Nanobody variants against a response regulator receiver domain

The target is a response regulator receiver domain-containing protein from Chitinophagaceae, and the sequence used here may be just one domain of it. The binding site combines a helical surface, where leucines lie among glutamates, with neighbouring loops rich in polar residues.

Target sequence: MNNHLKLLAVGYDPAIMQVVERLLNSHTGWHGVIALTREEGLEKLLNENYDALLLCVGVSADDEEAFHRVVNNHHLSTIIIRHYGGGSGLLENELRAALDHQQ

Starting nanobody (VHH) sequence: QVQLQESGGGLVQPGGSLRLSCAASGFTIRYKVMYWVRQAPEKGLEWVSTINMKRDRTYYADSVKGRFTVSRDNAKNTLYLQMNSLKPEDAAQYYCAKLGFIGGEVRFAYRGQGTQVTVSS

Co-folded model of the target and the binder:
Amino acid sequence: MNNHLKLLAVGYDPAIMQVVERLLNSHTGWHGVIALTREEGLEKLLNENYDALLLCVGVSADDEEAFHRVVNNHHLSTIIIRHYGGGSGLLENELRAALDHQQ
Amino acid sequence: QVQLQESGGGLVQPGGSLRLSCAASGFTIRYKVMYWVRQAPEKGLEWVSTINMKRDRTYYADSVKGRFTVSRDNAKNTLYLQMNSLKPEDAAQYYCAKLGFIGGEVRFAYRGQGTQVTVSS
Repeated sequence: MNNHLKLLAVGYDPAIMQVVERLLNSHTGWHGVIALTREEGLEKLLNENYDALLLCVGVSADDEEAFHRVVNNHHLSTIIIRHYGGGSGLLENELRAALDHQQ
Repeated sequence: QVQLQESGGGLVQPGGSLRLSCAASGFTIRYKVMYWVRQAPEKGLEWVSTINMKRDRTYYADSVKGRFTVSRDNAKNTLYLQMNSLKPEDAAQYYCAKLGFIGGEVRFAYRGQGTQVTVSS
């Protein structure tokens, strides 16, 4: 596995997302950014080939479907993960499980 | 900063072959998703091929499957399109491209000046 992960998280509560941003940058080799709207998330997703996109609490099923369509229609390899909270340990396990399945 | 330079176009007869090159600078192609697109006179851009270099996967438009092959050379930071069995319908300006999100739309926002492919009997 690549020791460097590019991570994008989309969520609509700025206070929650500040915590998420810190978590995404809490490990050596993780490079995390956040987006506070669906449109900002789509913009960032297309500007980079992120390893994972985390959809945080508040992101609707319709918004989630829109992200899946962009990834599929444009042949991105980004893994989409629903993240409902928890600490950095749960996030790390979620990322490892998802990225290992891509082999 | 992102720059792409296409080359290798020319005039060929139907059934002929060409190999296009796309030299990239200002970024490394190794981890990107890159595209070949083309534009015939008085028409919009048409997607031709995708290469997702993080996963080494390739994709092709139905109109070119089996005839075109996209590849890369990471050491030269260069993308290639091998075009075999060329048809008059393939005549176009060819661009390599990277996607962007501009004006609320997904667009092939980063491309070079293109290289002309002409197929004549």

Residues are numbered sequentially along each chain, without an antibody numbering scheme. All structures and binding changes here come from a computer model's assessment of predicted interfaces, and none is measured.

At the start, the nanobody's CDR3 loop lies against target helix residues L42, E43, L46 and H74, while CDR1 and CDR2 mainly meet the target loops around N49 and H75. Every substitution is in the nanobody. Each mutant is made from, and compared with, the incumbent, meaning the best design so far.

1. What does Y35R/F101D do, given that Y35 in CDR1 hydrogen-bonds to the backbone of target H74 and F101 in CDR3 rests on target L42, E43 and L46? The mutant is expected to be a weaker binder, and the starting design stays. No reliable pose emerges. Aspartate may be repelled by target E43, and arginine may replace the tyrosine poorly, but their effects cannot be separated.

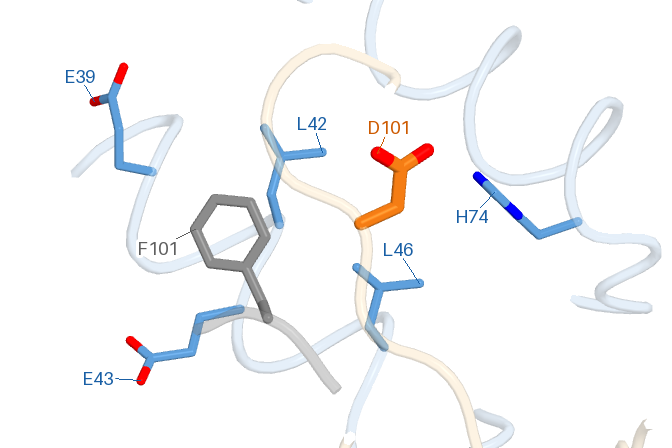
F101D is laid onto the earlier pose near target E39, L42, E43, L46 and H74, with the old side chain gray, the new one orange and target residues blue. Each close-up shows one of several predicted models, with close polar atoms joined by dashes; a bond that most other predictions lack is treated as absent in the text.

2. How does F101V fare, putting a small hydrophobic group where the ring meets target L42, E43 and L46? The predicted effect is negative, so F101 remains. The mutant's placement is uncertain. In this sequence background, valine may fail to reach the surface the ring covers.

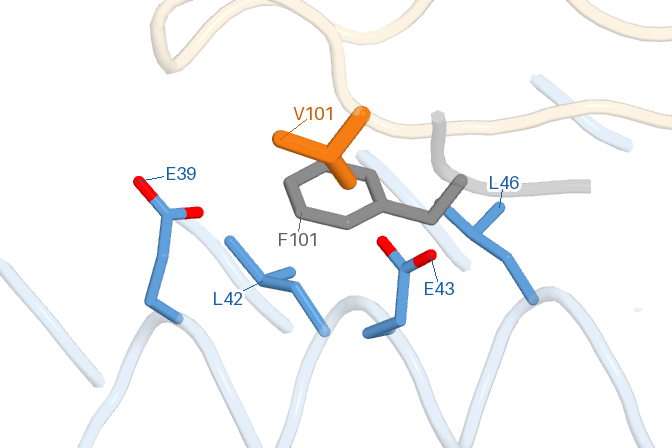
F101V is shown with target E39, L42, E43 and L46.

3. T50 in CDR2 both touches and hydrogen-bonds to target H75, so what follows from T50G? A weaker binder is expected, and threonine stays. The new contacts are unresolved, but glycine has neither a hydroxyl nor a methyl group and probably leaves the histidine less well held.

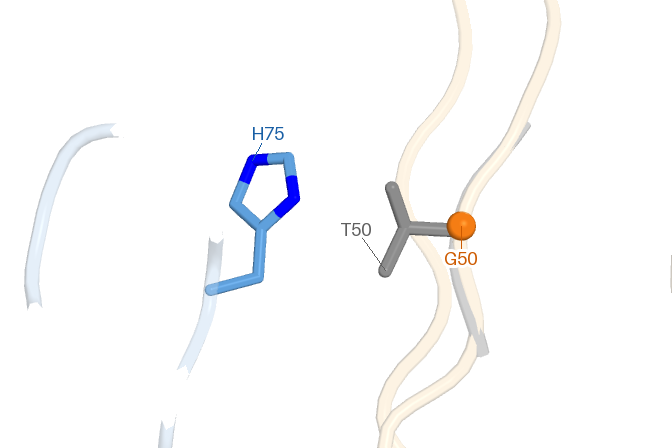
T50G is overlaid on the earlier pose beside target H75.

4. Y31 in CDR1 makes a backbone hydrogen bond to target N49, while K54 in CDR2 lies against that asparagine, bonds to its backbone and forms a salt bridge with target D51. What does Y31N/K54R bring? The predicted effect is positive, and this mutant becomes the incumbent. N31 keeps the backbone bond. R54 keeps the salt bridge but now bonds to the backbone of target H4, and nanobody R55 gains a hydrogen bond to target Q102. The loops may settle more favorably, though this comparison cannot credit either substitution.

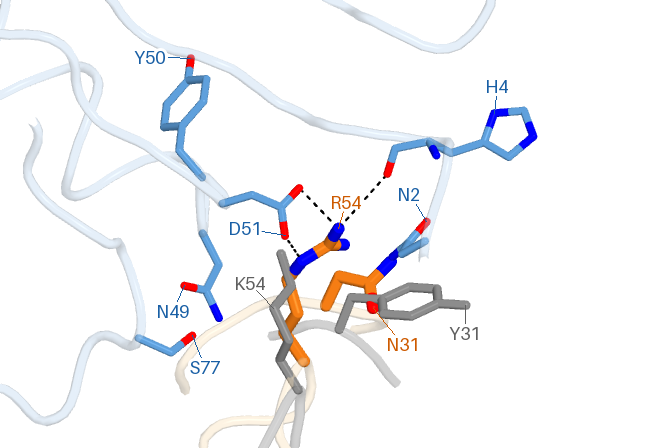
Y31N and K54R appear among target N2, H4, N49, Y50, D51 and S77.

5. What happens with N31Y/V106Y, where N31 bonds through its backbone to target N49 and V106 in CDR3 sits against target L46 and H74? This is expected to be a much weaker binder, with no dependable pose, and it is dropped. Tyrosine may be too bulky at 106, and restoring Y31 may add to the cost.

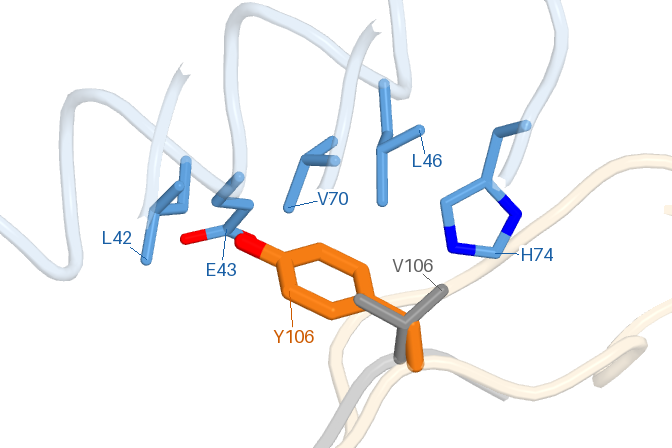
V106Y is shown with target L42, E43, L46, V70 and H74.

6. Y59 in CDR2 leans on target H75, and L99 in CDR3 on target L46 and H74. How does Y59D/L99F compare? The predicted effect is strongly negative, leaving the incumbent in place. Without a trustworthy structure, the reasons are inferences: aspartate removes a ring from beside target H75, and phenylalanine may crowd the helical surface.

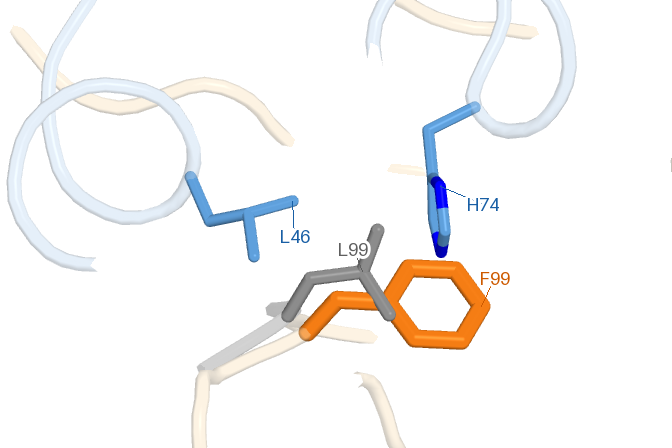
L99F is drawn beside target L46 and H74.

7. What does R54K do alone, replacing the arginine that engages target D51 and the backbone of target H4? Predicted binding is essentially unchanged, and the incumbent keeps R54. Lysine preserves the salt bridge and recovers its contacts with target N49, so either positive side chain seems to serve. Since this mutant differs from the start only by Y31N, that substitution probably explains the gain in mutant 4, although its unchanged backbone bond does not show why.

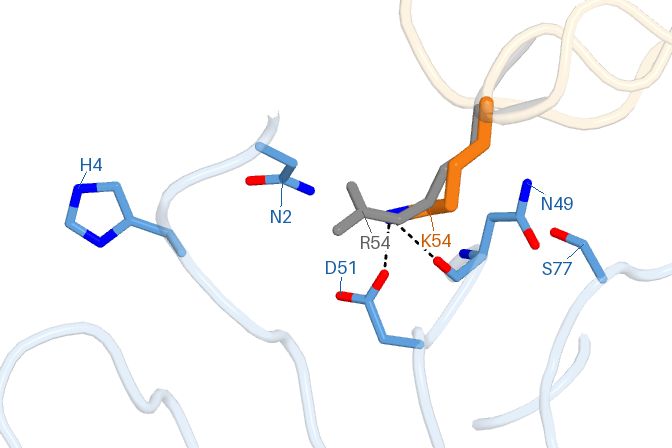
R54K appears with target N2, H4, N49, D51 and S77.

8. V33 in CDR1 nestles against target N49 and L76, so what comes of adding a carbon with V33L? The mutant is expected to be a far weaker binder and is set aside. It cannot be placed with confidence. Both residues are hydrophobic, which suggests that leucine's greater length or different branching fits poorly here.

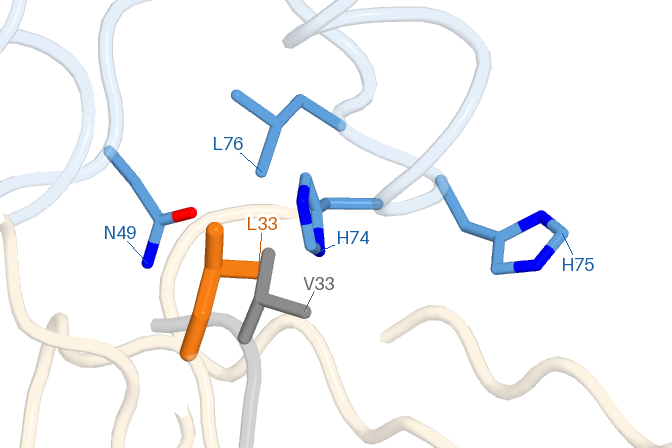
V33L is shown among target N49, H74, H75 and L76.

9. How does R54K/V106I fare, changing both the partner of target D51 and the valine against target L46 and H74? The predicted effect is strongly negative, and neither substitution is kept. No clear pose results. Because R54K alone is neutral, V106I is the likely cause, implying little spare room at 106.

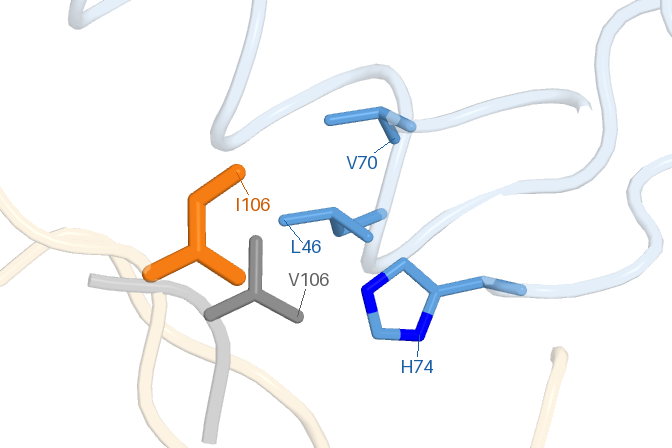
V106I is drawn with target L46, V70 and H74.

10. Y35 bonds to the backbone of target H74, while V106 touches that histidine and target L46. What is the effect of Y35W/V106S? A much weaker binder is expected, so the incumbent stands. The geometry is uncertain, but tryptophan lacks tyrosine's hydroxyl and serine brings a polar group to a hydrophobic contact. Either could be responsible.

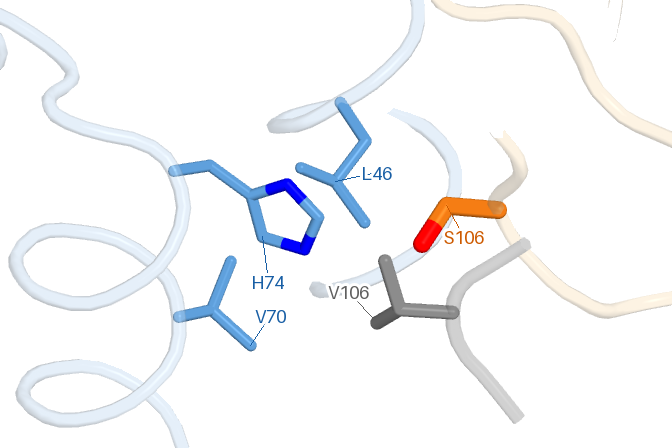
V106S appears beside target L46, V70 and H74.

11. In the incumbent, R54 pairs with target D51, and F101 now lies on target E39, L42 and E43. What does R54Y/F101K do? Its predicted effect is strongly negative, and it is discarded without a credible pose. Tyrosine cannot form the salt bridge. Lysine might seem suited to the glutamates, but it may cover target L42 poorly, and the pair leaves this unsettled.

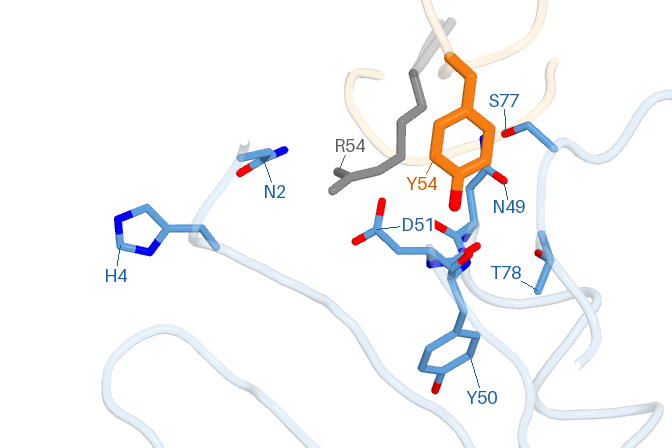
R54Y is laid onto the earlier pose near target H4, N49, D51 and S77.

12. What follows from N31Q/Y59R, which lengthens the residue bonded to target N49 and replaces the ring against target H75? The result is expected to be a far weaker binder and is not carried forward. Its contacts cannot be assigned. As in mutant 6, losing the ring at 59 may matter, but a second substitution clouds both comparisons.

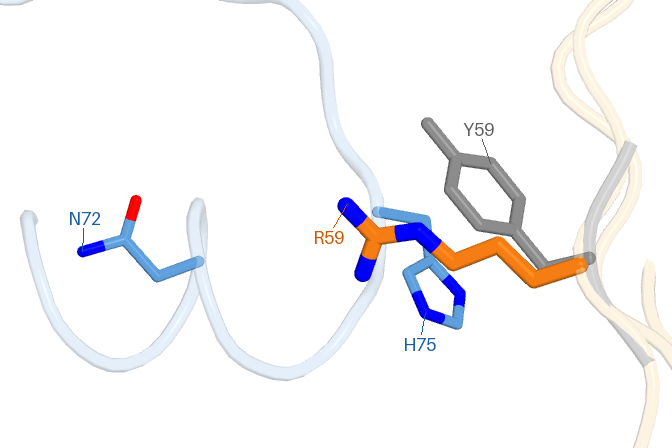
Y59R is overlaid on the earlier pose with target N72 and H75.

13. N31 bonds to target N49, and its CDR1 neighbour K32 forms a salt bridge with target E48 in the starting design. How does N31Y/K32N compare? The predicted effect is large and negative, so both residues stay. No convincing arrangement is found. Reversing Y31N probably costs something, and removing a positive charge near target E48 may cost more.

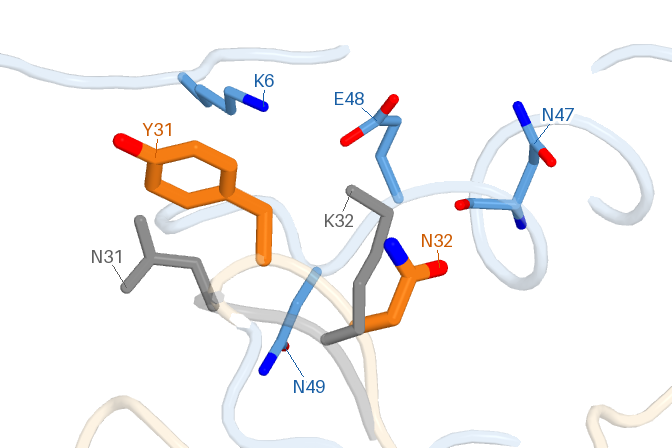
N31Y and K32N are laid onto the earlier pose beside target K6, N47, E48 and N49.

14. What does V33G/V106M do, with V33 resting on target N49 and L76, and V106 on target L46 and H74? This mutant is expected to be a much weaker binder, and the valines remain. Its position on the target is unclear. Glycine may leave a gap at 33, while methionine may overfill the space at 106.

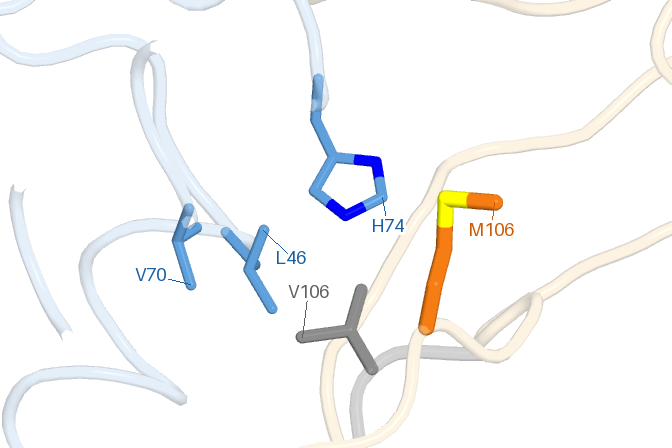
V106M is overlaid on the earlier pose near target L46, V70 and H74.

15. How does F101V fare in the Y31N/K54R background, where the ring contacts target E39, L42 and E43? It is expected to be a stronger binder and becomes the incumbent. Valine touches the same residues, and nanobody Y35 gains packing against target H74. The contrast with mutant 2 shows that background matters. Here the ring already lacks its contact with target L46, so shrinking it may cost little and let neighbouring residues settle closer.

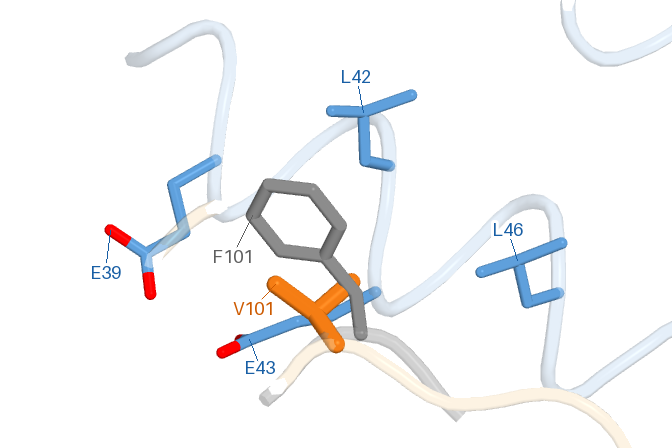
F101V is drawn with target E39, L42, E43 and L46.

16. Neither M53 in CDR2 nor F108 in CDR3 holds a lasting contact with the target, so what does M53G/F108Y do? The predicted effect is positive, and both substitutions join the incumbent. G53 only grazes target N49, and Y108 still has no consistent partner. Nanobody R54 gains a bond to the backbone of target N49, while nanobody N52 and R55 lose their contacts with target S77. Glycine may let CDR2 rearrange, but the contacts do not clearly explain the gain, and neither substitution is tested alone.

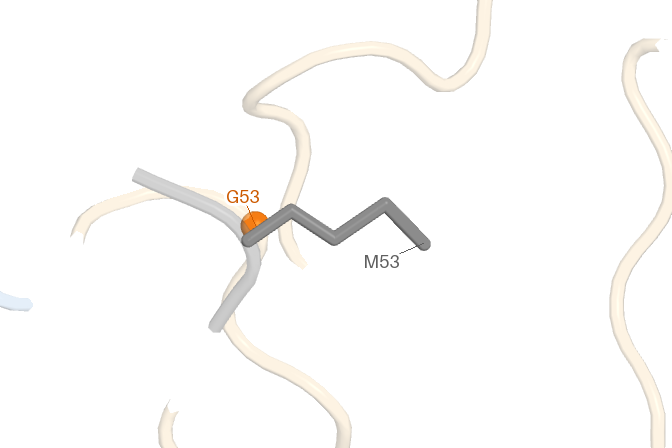
M53G is shown with no target residue near enough to draw.

17. R54 now engages target D51 and the backbone of target N49, while Y59 rests on target H75. What comes of R54M/Y59H? A far weaker binder is expected, and the incumbent holds. H59 still touches target H75, but M54 has no stable contact. Nanobody T50 loses its bond to target H75, and nanobody N52 trades target N49 for the backbone of target S77. The lost salt bridge is a plausible cause, though Y59H may contribute.

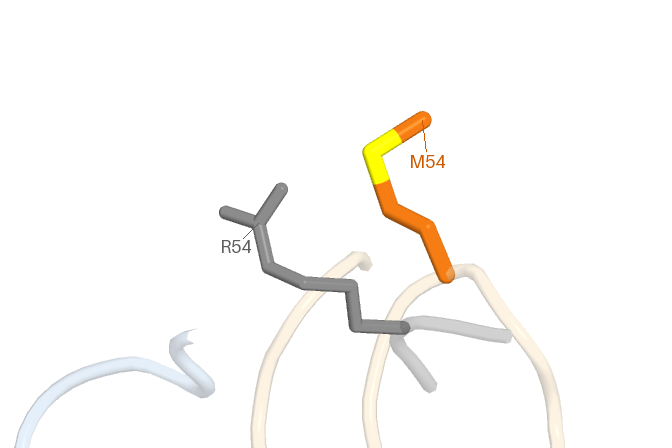
R54M is shown with the old binder laid onto the new pose and no target residue within drawing range.

18. What is the effect of L99P/V101L, where L99 meets target L46 and H74, and V101 meets target E39, L42 and E43? The predicted effect is strongly negative, and the pair is rejected. No pose is reliable enough to interpret. Proline may distort CDR3 while removing leucine's packing, and the share due to V101L is unknown.

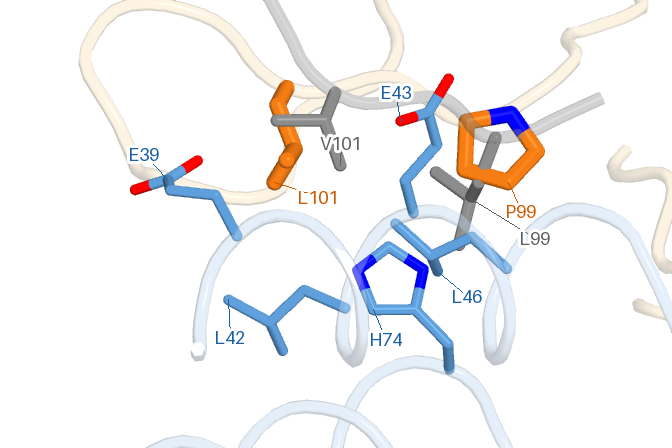
L99P and V101L appear with target E39, L42, E43, L46 and H74.

19. G53 just brushes target N49, and R57, also in CDR2, has no regular target partner. How does G53Q/R57G fare? It is expected to be a much weaker binder, so the incumbent is retained. Q53 lies against target N49 and hydrogen-bonds to it and to target S77, but nanobody N52 and R54 lose their bonds to N49. The new contacts may displace more useful ones, or G57 may loosen the loop.

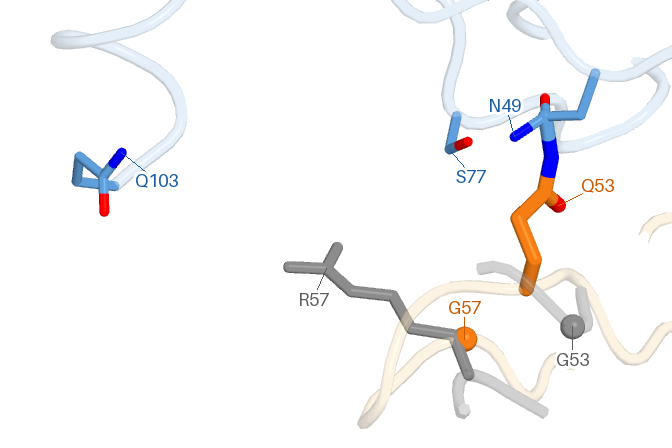
G53Q and R57G are drawn with target N49, S77 and Q103.

The best design overall is mutant 16, which carries Y31N/M53G/K54R/F101V/F108Y. It is expected to be a much stronger binder than the start, and its interface is predicted with moderate confidence.

Final sequence: QVQLQESGGGLVQPGGSLRLSCAASGFTIRNKVMYWVRQAPEKGLEWVSTINGRRDRTYYADSVKGRFTVSRDNAKNTLYLQMNSLKPEDAAQYYCAKLGVIGGEVRYAYRGQGTQVTVSS

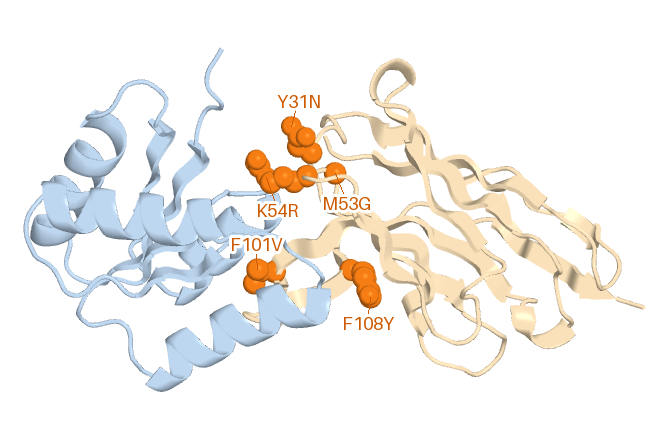
The whole final complex shows the target in pale blue and the nanobody in pale orange, with side chains that differ from the start as orange spheres.

On the target's helical surface, the predictions favor closely fitted aliphatic side chains. Nanobody L99 and V106 cover target L46 and H74, and V101 covers target E39, L42 and E43, although valine there is favored only with Y31N/K54R present. Nearby, nanobody V33 fits against target L76. The target's histidines appear to suit rings and hydroxyls: nanobody Y35 engages H74, while nanobody T50, Y59 and framework W47 surround H75.

At the target's polar loops, the predictions favor hydrogen bonding and complementary charge. Nanobody N31, N52 and R54 bond to target N49, and either arginine or lysine at 54 can pair with target D51. Nanobody R55 and K98 add bonds to target Q102 and N47, respectively, and nanobody G53 and Y108 are favored as a pair.

The predictions argue most clearly against enlarging nanobody V33 or V106 and against removing the T50 side chain. Less directly, paired substitutions caution against losing the positive charge at 54, placing a charge at 101, or replacing Y35, Y59 or L99.